# Point mutations in a minibinder against an isochorismatase-like protein

The target was an isochorismatase-like domain-containing protein from Alphaproteobacteria.

Target sequence: MISSRYAYPDHCRRPPPLLICNELVTDGHTTEDPASWHTCLHNSSLILTSARRQGWLIAHVYRHDRPPNPVADLRPEPDEPVFQCRGPSALSSPALRDLLAMNNVEELILVGRSLVPYCLATAIAAADLGVSVTMVTDAVSHPRIEANDADLSTTHAAIRLFPEFATMTTTAKLLQLQSSLSLFVSGS

Starting binder sequence: SEEDEKEEEELKEIYEILADAFRKWYRENGDGGGEDDRELRDLLGIIKEVFEPLLRRKRREWRRRRAQ

This is the structural model for those sequences.
């Protein structure tokens, strides 16, 4: 049982973060490294569940040119907006940029498919807008490595560049920032 | 120096690898129109702006060393 409550005055709090769930669709198994995809789905589900409980803003982002086919555990709820984007950046959507402005969003949390191009493009665009970005490294997949050098080099290059745009964290660290470790232990 | 040349080459390589990944994405997923070209150009421009302070510093260091 999680028993601790910690109330902050609403007028003094930073706005909640926006969780961006990118391209969590069924065909990720064909484009993504299988181990990274499995881990991405599991951890994105944990993060999405926590985001719903905590009242974070949530946006689901899919490709513009096809109907979305979300993975079942990561299906949008009716009150969670869905955006379809032409480019790889979620922030190419004017409607999503409007959502950020209307809610004074100061932080994006990125999960989903794929480190390159989608999550990196979104982080780059957010940095240009002065919006902080946190990328959850074990909740973001990377492409299949079909030839050793090309796709691995891209993943390594993205990881090398990403700290210039964003904070990198893990699912465990992200979820612990919401509660103490002792509260998790006592609640089980 | 050898270290400086290695560092600049590494940064250029990172940019080229990521630029190629975005170009590949647009070839595979875009419609080939002018809007795609603009979006790609803007995205790559922002990547350069992240690298630009580092590149500018290195180029100034290279110029100073050559002038000696």
């Amino acid at each position: 049982m999680i028993s601790s409550r910690y109330a902050y005055p609403d007028h003094c709090r930073r706005p909640p973060p926006l969780l961006i769930c990118n391209e969590l669709v069924t065909d990720g198994h064909t484009t993504e490294d299988p181990a990274s995809w499995h881990t991405c789905l599991h951890n994105s589900s944990l993060i999405l569940t926590s985001a719903r409980r905590q009242g974070w803003l949530i946006a689901h982002v899919y490709r513009h040119d096809r109907p979305p086919n979300p993975v079942a555990d990561l299906r949008p709820e009716p009150d969670e907006p869905v955006f379809q984007c032409r480019g790889p950046s979620a922030l190419s959507s004017p409607a999503l940029r409007d959502l950020l402005a209307m809610n004074n969003v100061e932080e994006l949390i990125l999960v989903g498919r794929s480190l390159v191009p989608y999550c990196l493009a979104t982080a780059i665009a957010a940095a240009d807008l002065g919006v902080s970005v946190t990328m959850v490294t074990d909740a973001v997949s990377h492409p299949r490595i079909e030839a050793n050098d090309a796709d691995l080099s891209t993943t390594h290059a993205a990881i090398r560049l990403f700290p210039e745009f964003a904070t990198m964290t893990t699912t465990a660290k992200l979820l612990q920032l919401q509660s103490s470790l002792s509260l998790f232990v006592s609640g089980s | 120096s050898e270290e400086d040349e290695k560092e600049e080459e590494e940064l250029k390589e990172i940019y080229e690898i990521l630029a190629d990944a975005f170009r590949k994405w647009y070839r595979e997923n875009g419609d080939g129109g002018g809007e795609d070209d603009r979006e790609l150009r803007d995205l790559l421009g922002i990547i350069k702006e992240v690298f630009e302070p580092l590149l500018r510093r290195k180029r100034r260091e290279w110029r100073r060393r050559r002038a000696q």

All structures and outcomes here came from computational prediction, and none was measured in an experiment.

## I46A

Binder residue I46, in helix 2, rested against target I124. Once I46A was in the sequence, predicted affinity was higher, and the mutant became the parent sequence. A46 only grazed target I124, so the gain may have come from relieved crowding or from alanine suiting a helix better than β-branched isoleucine does.

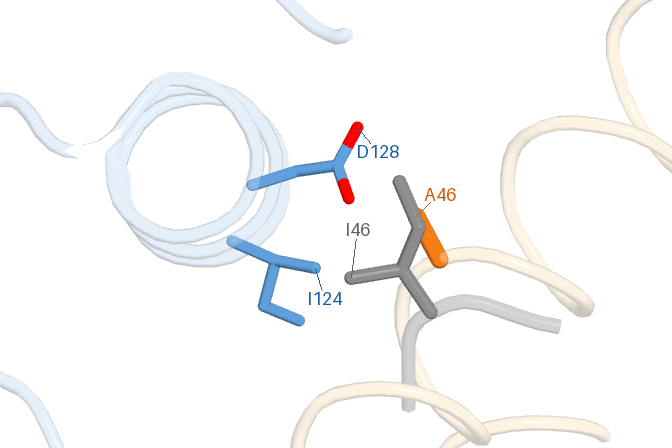
I46A beside target I124 and D128, with the old side chain in gray, the new one in orange and target residues in blue. These views use one predicted model apiece and draw its polar contacts as dashes; the text counts only contacts that most of the models share.

## E35W

E35, in binder helix 2, lay against target R86. Compared with the parent sequence, the predicted outcome for E35W was a loss, and it was dropped. W35 reached target R86, G87 and P88, and binder E13 and I17 met target L152. However, binder F22 lost target P88, and binder W25 lost its packing against target R63 and Y118. The tryptophan probably disturbed these aromatic neighbors while removing a charge that complemented the arginine.

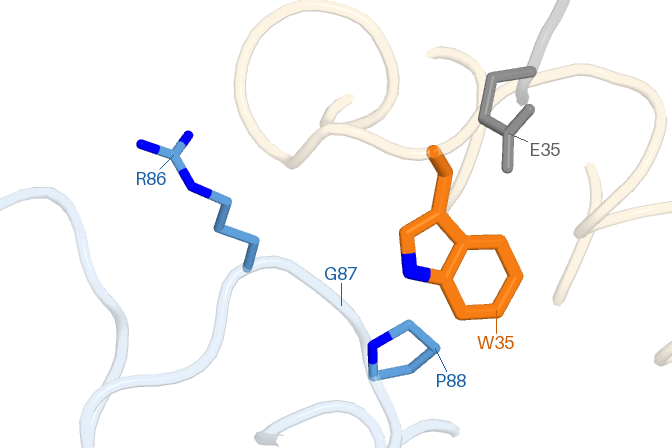
E35W near target R86, G87 and P88, with the old binder overlaid on the new pose.

## A46L

The binder's A46 had only a glancing contact with target I124. When A46L was modeled, the stability of the complex was essentially unaffected, and alanine stayed. L46 leaned on target D128, and binder E39 added packing against target R86. Since leucine is as large as isoleucine, the earlier benefit of alanine more likely reflected shape or helix preference than size alone.

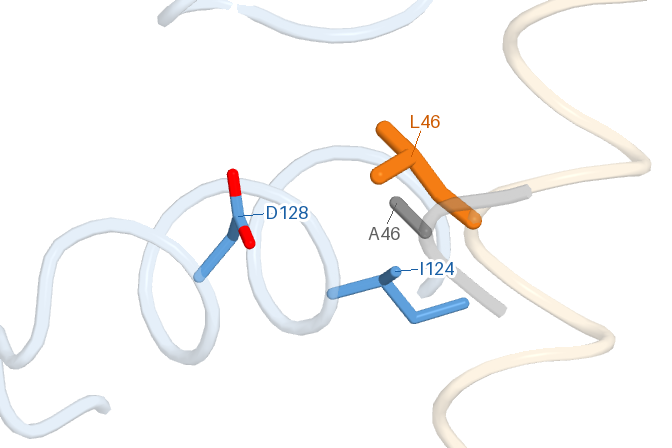
A46L with target I124 and D128.

## L54V

L54, in binder helix 2, touched target E164. The L54V mutant was predicted to perform on par with the parent sequence and was not kept. V54 still reached target E164, which suggests that a shorter side chain sufficed. Binder F22 lost target P88 and binder E39 lost its salt bridge to target R86, without evident cost.

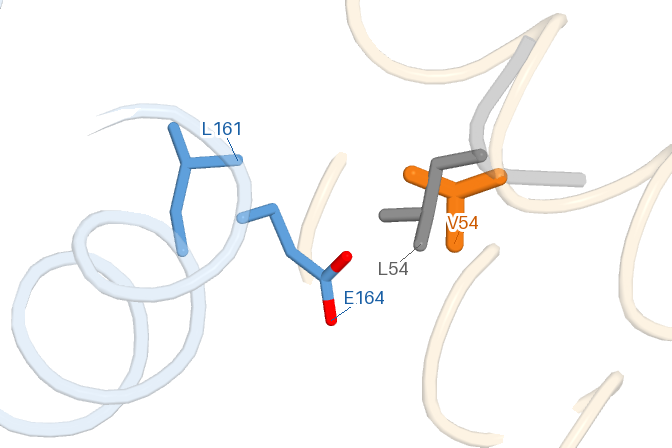
L54V with target L161 and E164.

## F22V

F22, in binder helix 1, sat on a nonpolar patch formed by target P88, P117, L120 and A121. Following F22V, the binder was expected to bind about as strongly as before, and phenylalanine was retained. V22 merely brushed target V116 and P117, and binder W25 lost packing against target G87 and Y118. New contacts may have compensated: binder N29 made a backbone hydrogen bond with target R63, and binder I47 reached target L120.

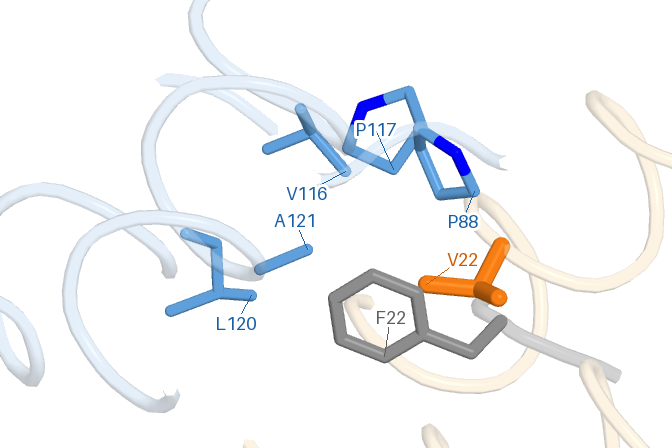
F22V among target P88, V116, P117, L120 and A121.

## W25V

W25, in binder helix 1, spanned target R63, G87, P88, P117 and Y118, and hydrogen-bonded to that tyrosine. The modeled grip of the W25V mutant loosened, so it was discarded. V25 touched only target P117. Binder F22 also lost target P88, and binder E39 its salt bridge to target R86. Valine presumably could replace neither the broad indole surface nor its hydrogen-bond donor.

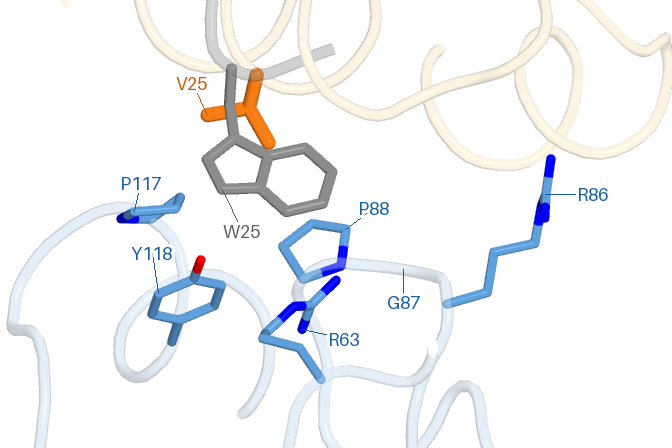
W25V with target R63, R86, G87, P88, P117 and Y118.

## I14E

I14, in binder helix 1, contacted target A157, R160 and L161. With I14E in place, predicted affinity was about the same, and the parent sequence stood. E14 gave up target L161 but kept the other contacts, adding a salt bridge to target R160 and a hydrogen bond to target H156. Binder L43 also gained target I124, and binder V50 gained target E164. The polar bonds plausibly offset the lost hydrophobic contact.

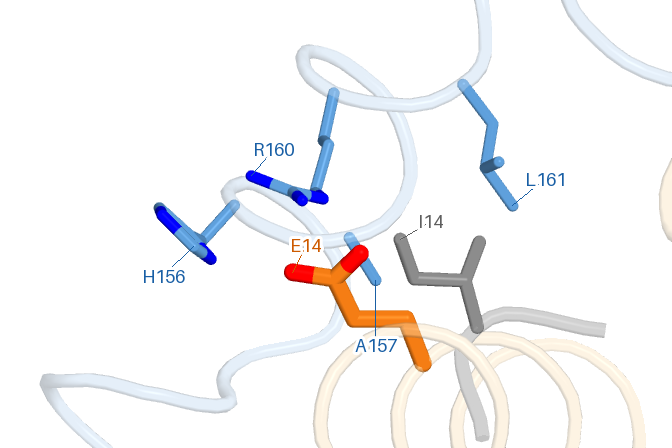
I14E beside target H156, A157, R160 and L161.

## L18Y

L18, in binder helix 1, nestled among target L120, A157, A158 and L161. Relative to the parent sequence, L18Y produced a loss in computed binding and was rejected. Y18 traded target L161 for F165, while binder L11 picked up target L161 and binder N29 replaced W25 against target R63. The large ring with its polar hydroxyl probably fitted this nonpolar pocket poorly.

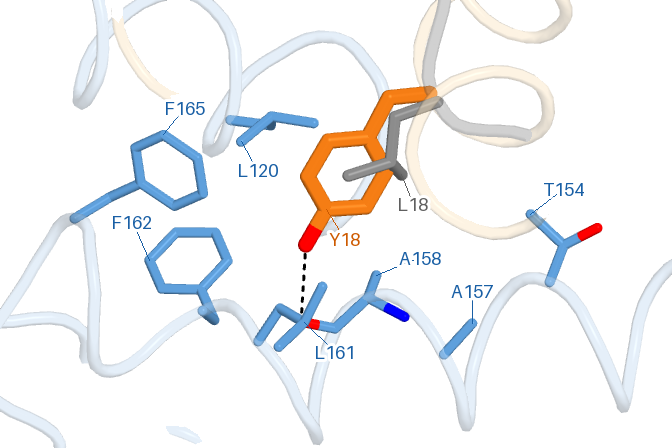
L18Y amid target residues including L120, A157, A158, L161 and F165.

## F22P

The ring of binder F22 covered target P88, P117, L120 and A121. When F22P was modeled, the complex was severely destabilized, and the mutation was abandoned. No reliable binding arrangement emerged, leaving no contacts to interpret. Because valine had been tolerated here, the likely cause was the backbone: proline lacks the amide hydrogen needed for helical hydrogen bonding and could have kinked helix 1.

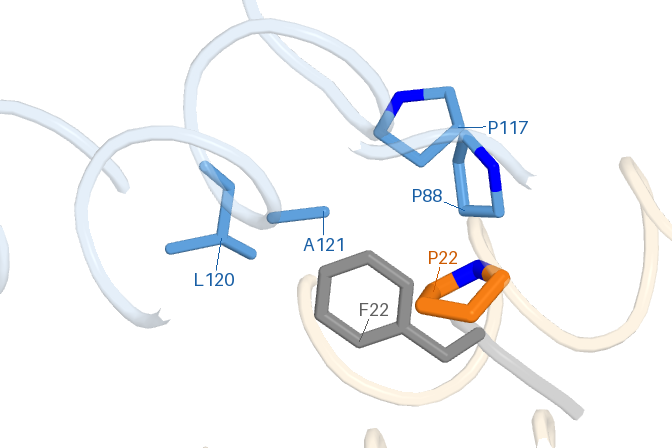
The site of F22P, with target P88, P117, L120 and A121.

## L43I

L43, in binder helix 2, pressed against target A121. The L43I mutant outperformed the parent sequence in the prediction and took its place. I43 made only light contact with target P88, A121 and I124, which hardly explains the gain. A small shift in the binder's seating may have helped, since binder I14 and I17 now reached target L152 and binder V50 reached target E164.

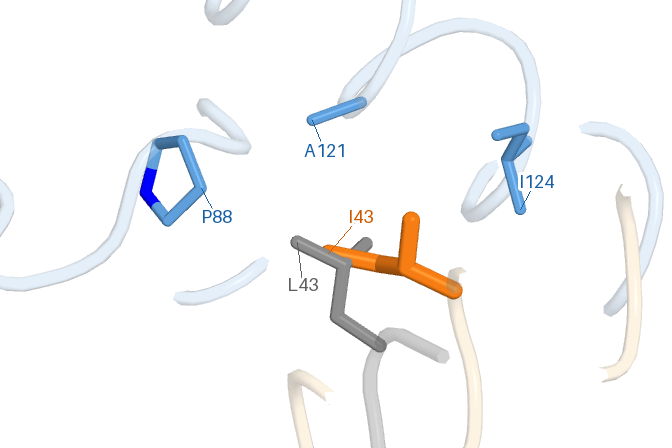
L43I with target P88, A121 and I124.

## L18G

Binder L18 still occupied the pocket lined by target L120, A157, A158 and L161. Following L18G, the binder was predicted to bind far more weakly, and leucine stayed. The mutant could not be placed on the target with confidence. Glycine has no side chain and makes a backbone flexible, so it probably both emptied the pocket and weakened the helix.

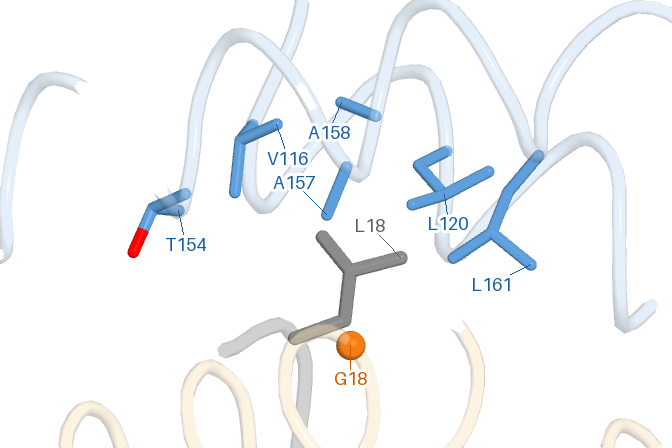
The site of L18G, with target V116, L120, T154, A157, A158 and L161.

## L18I

This mutation exchanged binder L18, with its contacts to target L120, A157, A158 and L161, for its isomer. The predicted grip of the L18I mutant slackened, and it was not carried forward. I18 touched the same residues, and only the contact between binder I14 and target L152 disappeared. The contacts explain little, though branching nearer the backbone may have suited the pocket or helix less well.

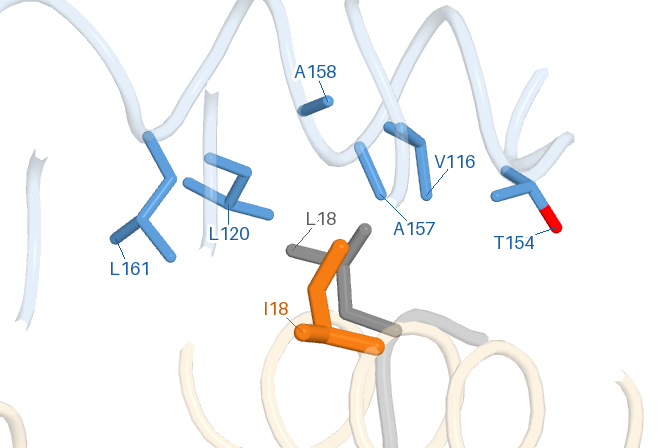
L18I among target V116, L120, T154, A157, A158 and L161.

## I47F

I47, in binder helix 2, met target I124 and L161. Once I47F was introduced, computed affinity rose, making this the new parent sequence. F47 had the same partners, and its larger ring probably filled the hydrophobic space between them better.

The surroundings changed too. Binder F22 reached target I124, binder K24 formed a salt bridge with target D151, and binder N29 hydrogen-bonded to target R63. Meanwhile, binder I14 and I17 left target L152, and binder W25 lost its hydrogen bond to target Y118.

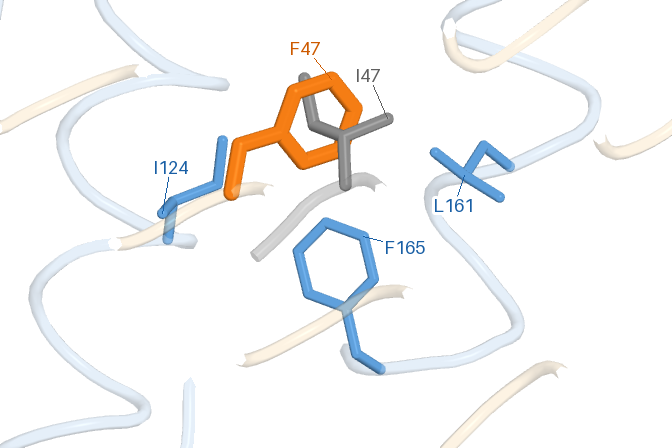
I47F with target I124, L161 and F165.

## K12Y

K12, in binder helix 1, had no persistent contact with the target. Against the parent sequence, the predicted outcome for K12Y was a wash, and lysine remained. Y12 found no lasting partner either, presumably because this position lay outside the interface.

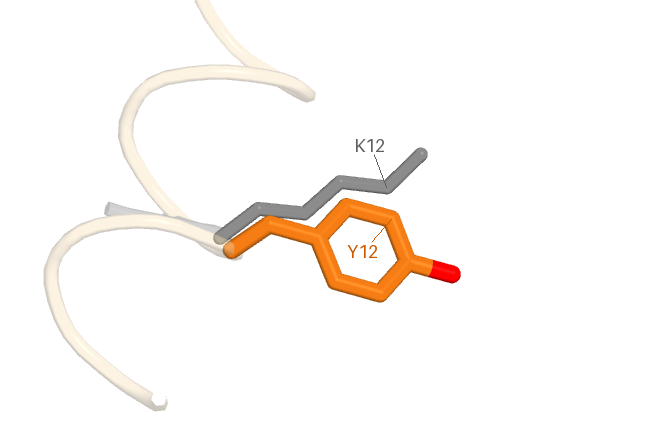
K12Y, with no target residue near enough to be drawn.

## E49R

E49, in binder helix 2, made no consistent target contact in the parent sequence, though in the starting design it had lain near target D128. When E49R was modeled, the complex was stabilized, and the mutant became the parent sequence. R49 lay against target D128 and formed a salt bridge with it. Further along, binder F51 gained target L161 and binder K58 gained target E164. Reversing the charge likely turned a possible repulsion into an attraction.

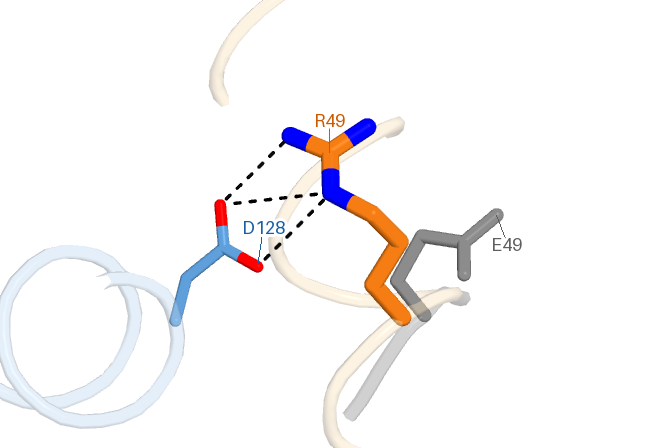
E49R beside target D128.

## L54V on the later parent sequence

Binder L54 now contacted target F165 as well as E164. The L54V mutant performed about as well as the parent sequence in the model and was set aside. V54 kept only target E164, and packing was lost between binder R49 and target D128 and between binder K58 and target E164. As before, leucine's extra reach seemed to matter little.

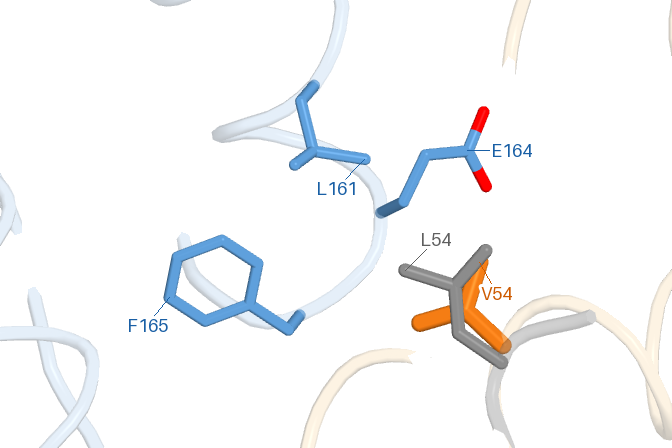
L54V with target L161, E164 and F165.

## I43L

Binder I43 by now rested on target P88, and I43L restored the starting residue. After this mutation, the binder was expected to bind about as strongly as before, so isoleucine stayed. L43 returned to target A121. Isoleucine's earlier advantage apparently depended on the surrounding sequence, which had since acquired I47F/E49R.

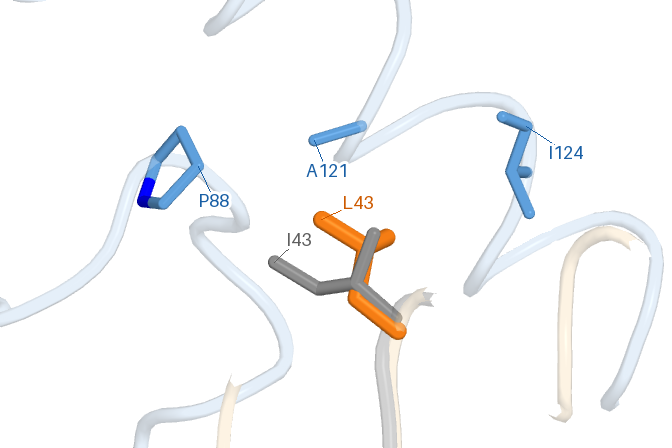
I43L with target P88, A121 and I124.

## L18M

Binder L18 remained in contact with target L120, A157, A158 and L161. The computed grip of the L18M mutant loosened, and the parent sequence was retained. M18 gained target V116 and T154, but both it and binder F51 lost target L161. Flexible, unbranched methionine probably matched the pocket less closely than leucine did.

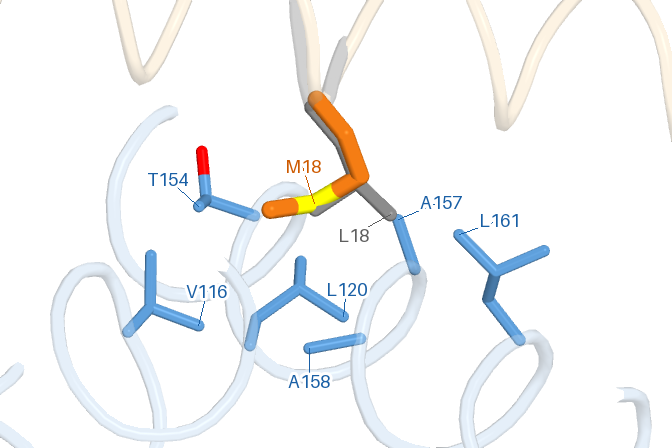
L18M among target V116, L120, T154, A157, A158 and L161.

## L43I/I46A/I47F/E49R

The best design overall carried L43I/I46A/I47F/E49R, all in helix 2. It was predicted to bind far better than the starting design, and its interface was modeled with confidence.

Final binder sequence: SEEDEKEEEELKEIYEILADAFRKWYRENGDGGGEDDRELRDILGAFKRVFEPLLRRKRREWRRRRAQ

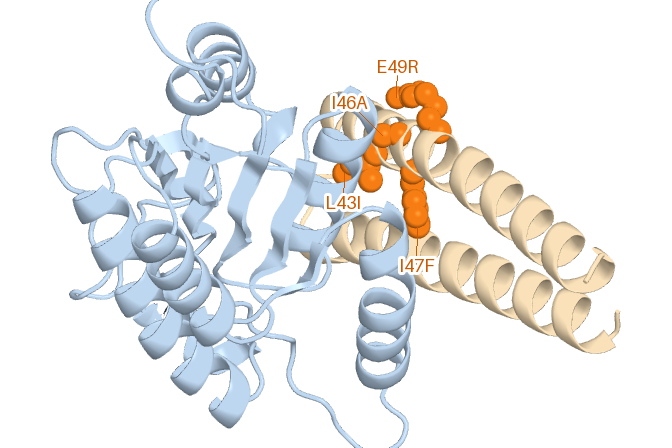
The whole final complex, with the target in pale blue, the binder in pale orange and side chains that differ from the start as orange spheres.

## What this target wants from a binder

In binder helix 1, the predictions favored leucine at position 18, in the pocket of target L120, A157, A158 and L161, and tryptophan at 25, across the target loop at G87 and P88 and nearby P117 and Y118. Other binder positions were more forgiving: 22 accepted phenylalanine or valine, and 14 accepted isoleucine or a glutamate paired with target R160.

In binder helix 2, they favored phenylalanine at 47 against target I124 and L161, arginine at 49 opposite target D128, and alanine or leucine at 46. Isoleucine at 43 helped in only one background, and either leucine or valine served at 54. The binder's acidic D31, E35, D36 and E39 formed salt bridges with target R86 in the final model, although only position 35 was varied.

The predictions argued most strongly against glycine at binder position 18 and proline at 22. They also disfavored tyrosine, isoleucine or methionine at 18, valine at 25, tryptophan at 35, isoleucine at 46 and glutamate at 49.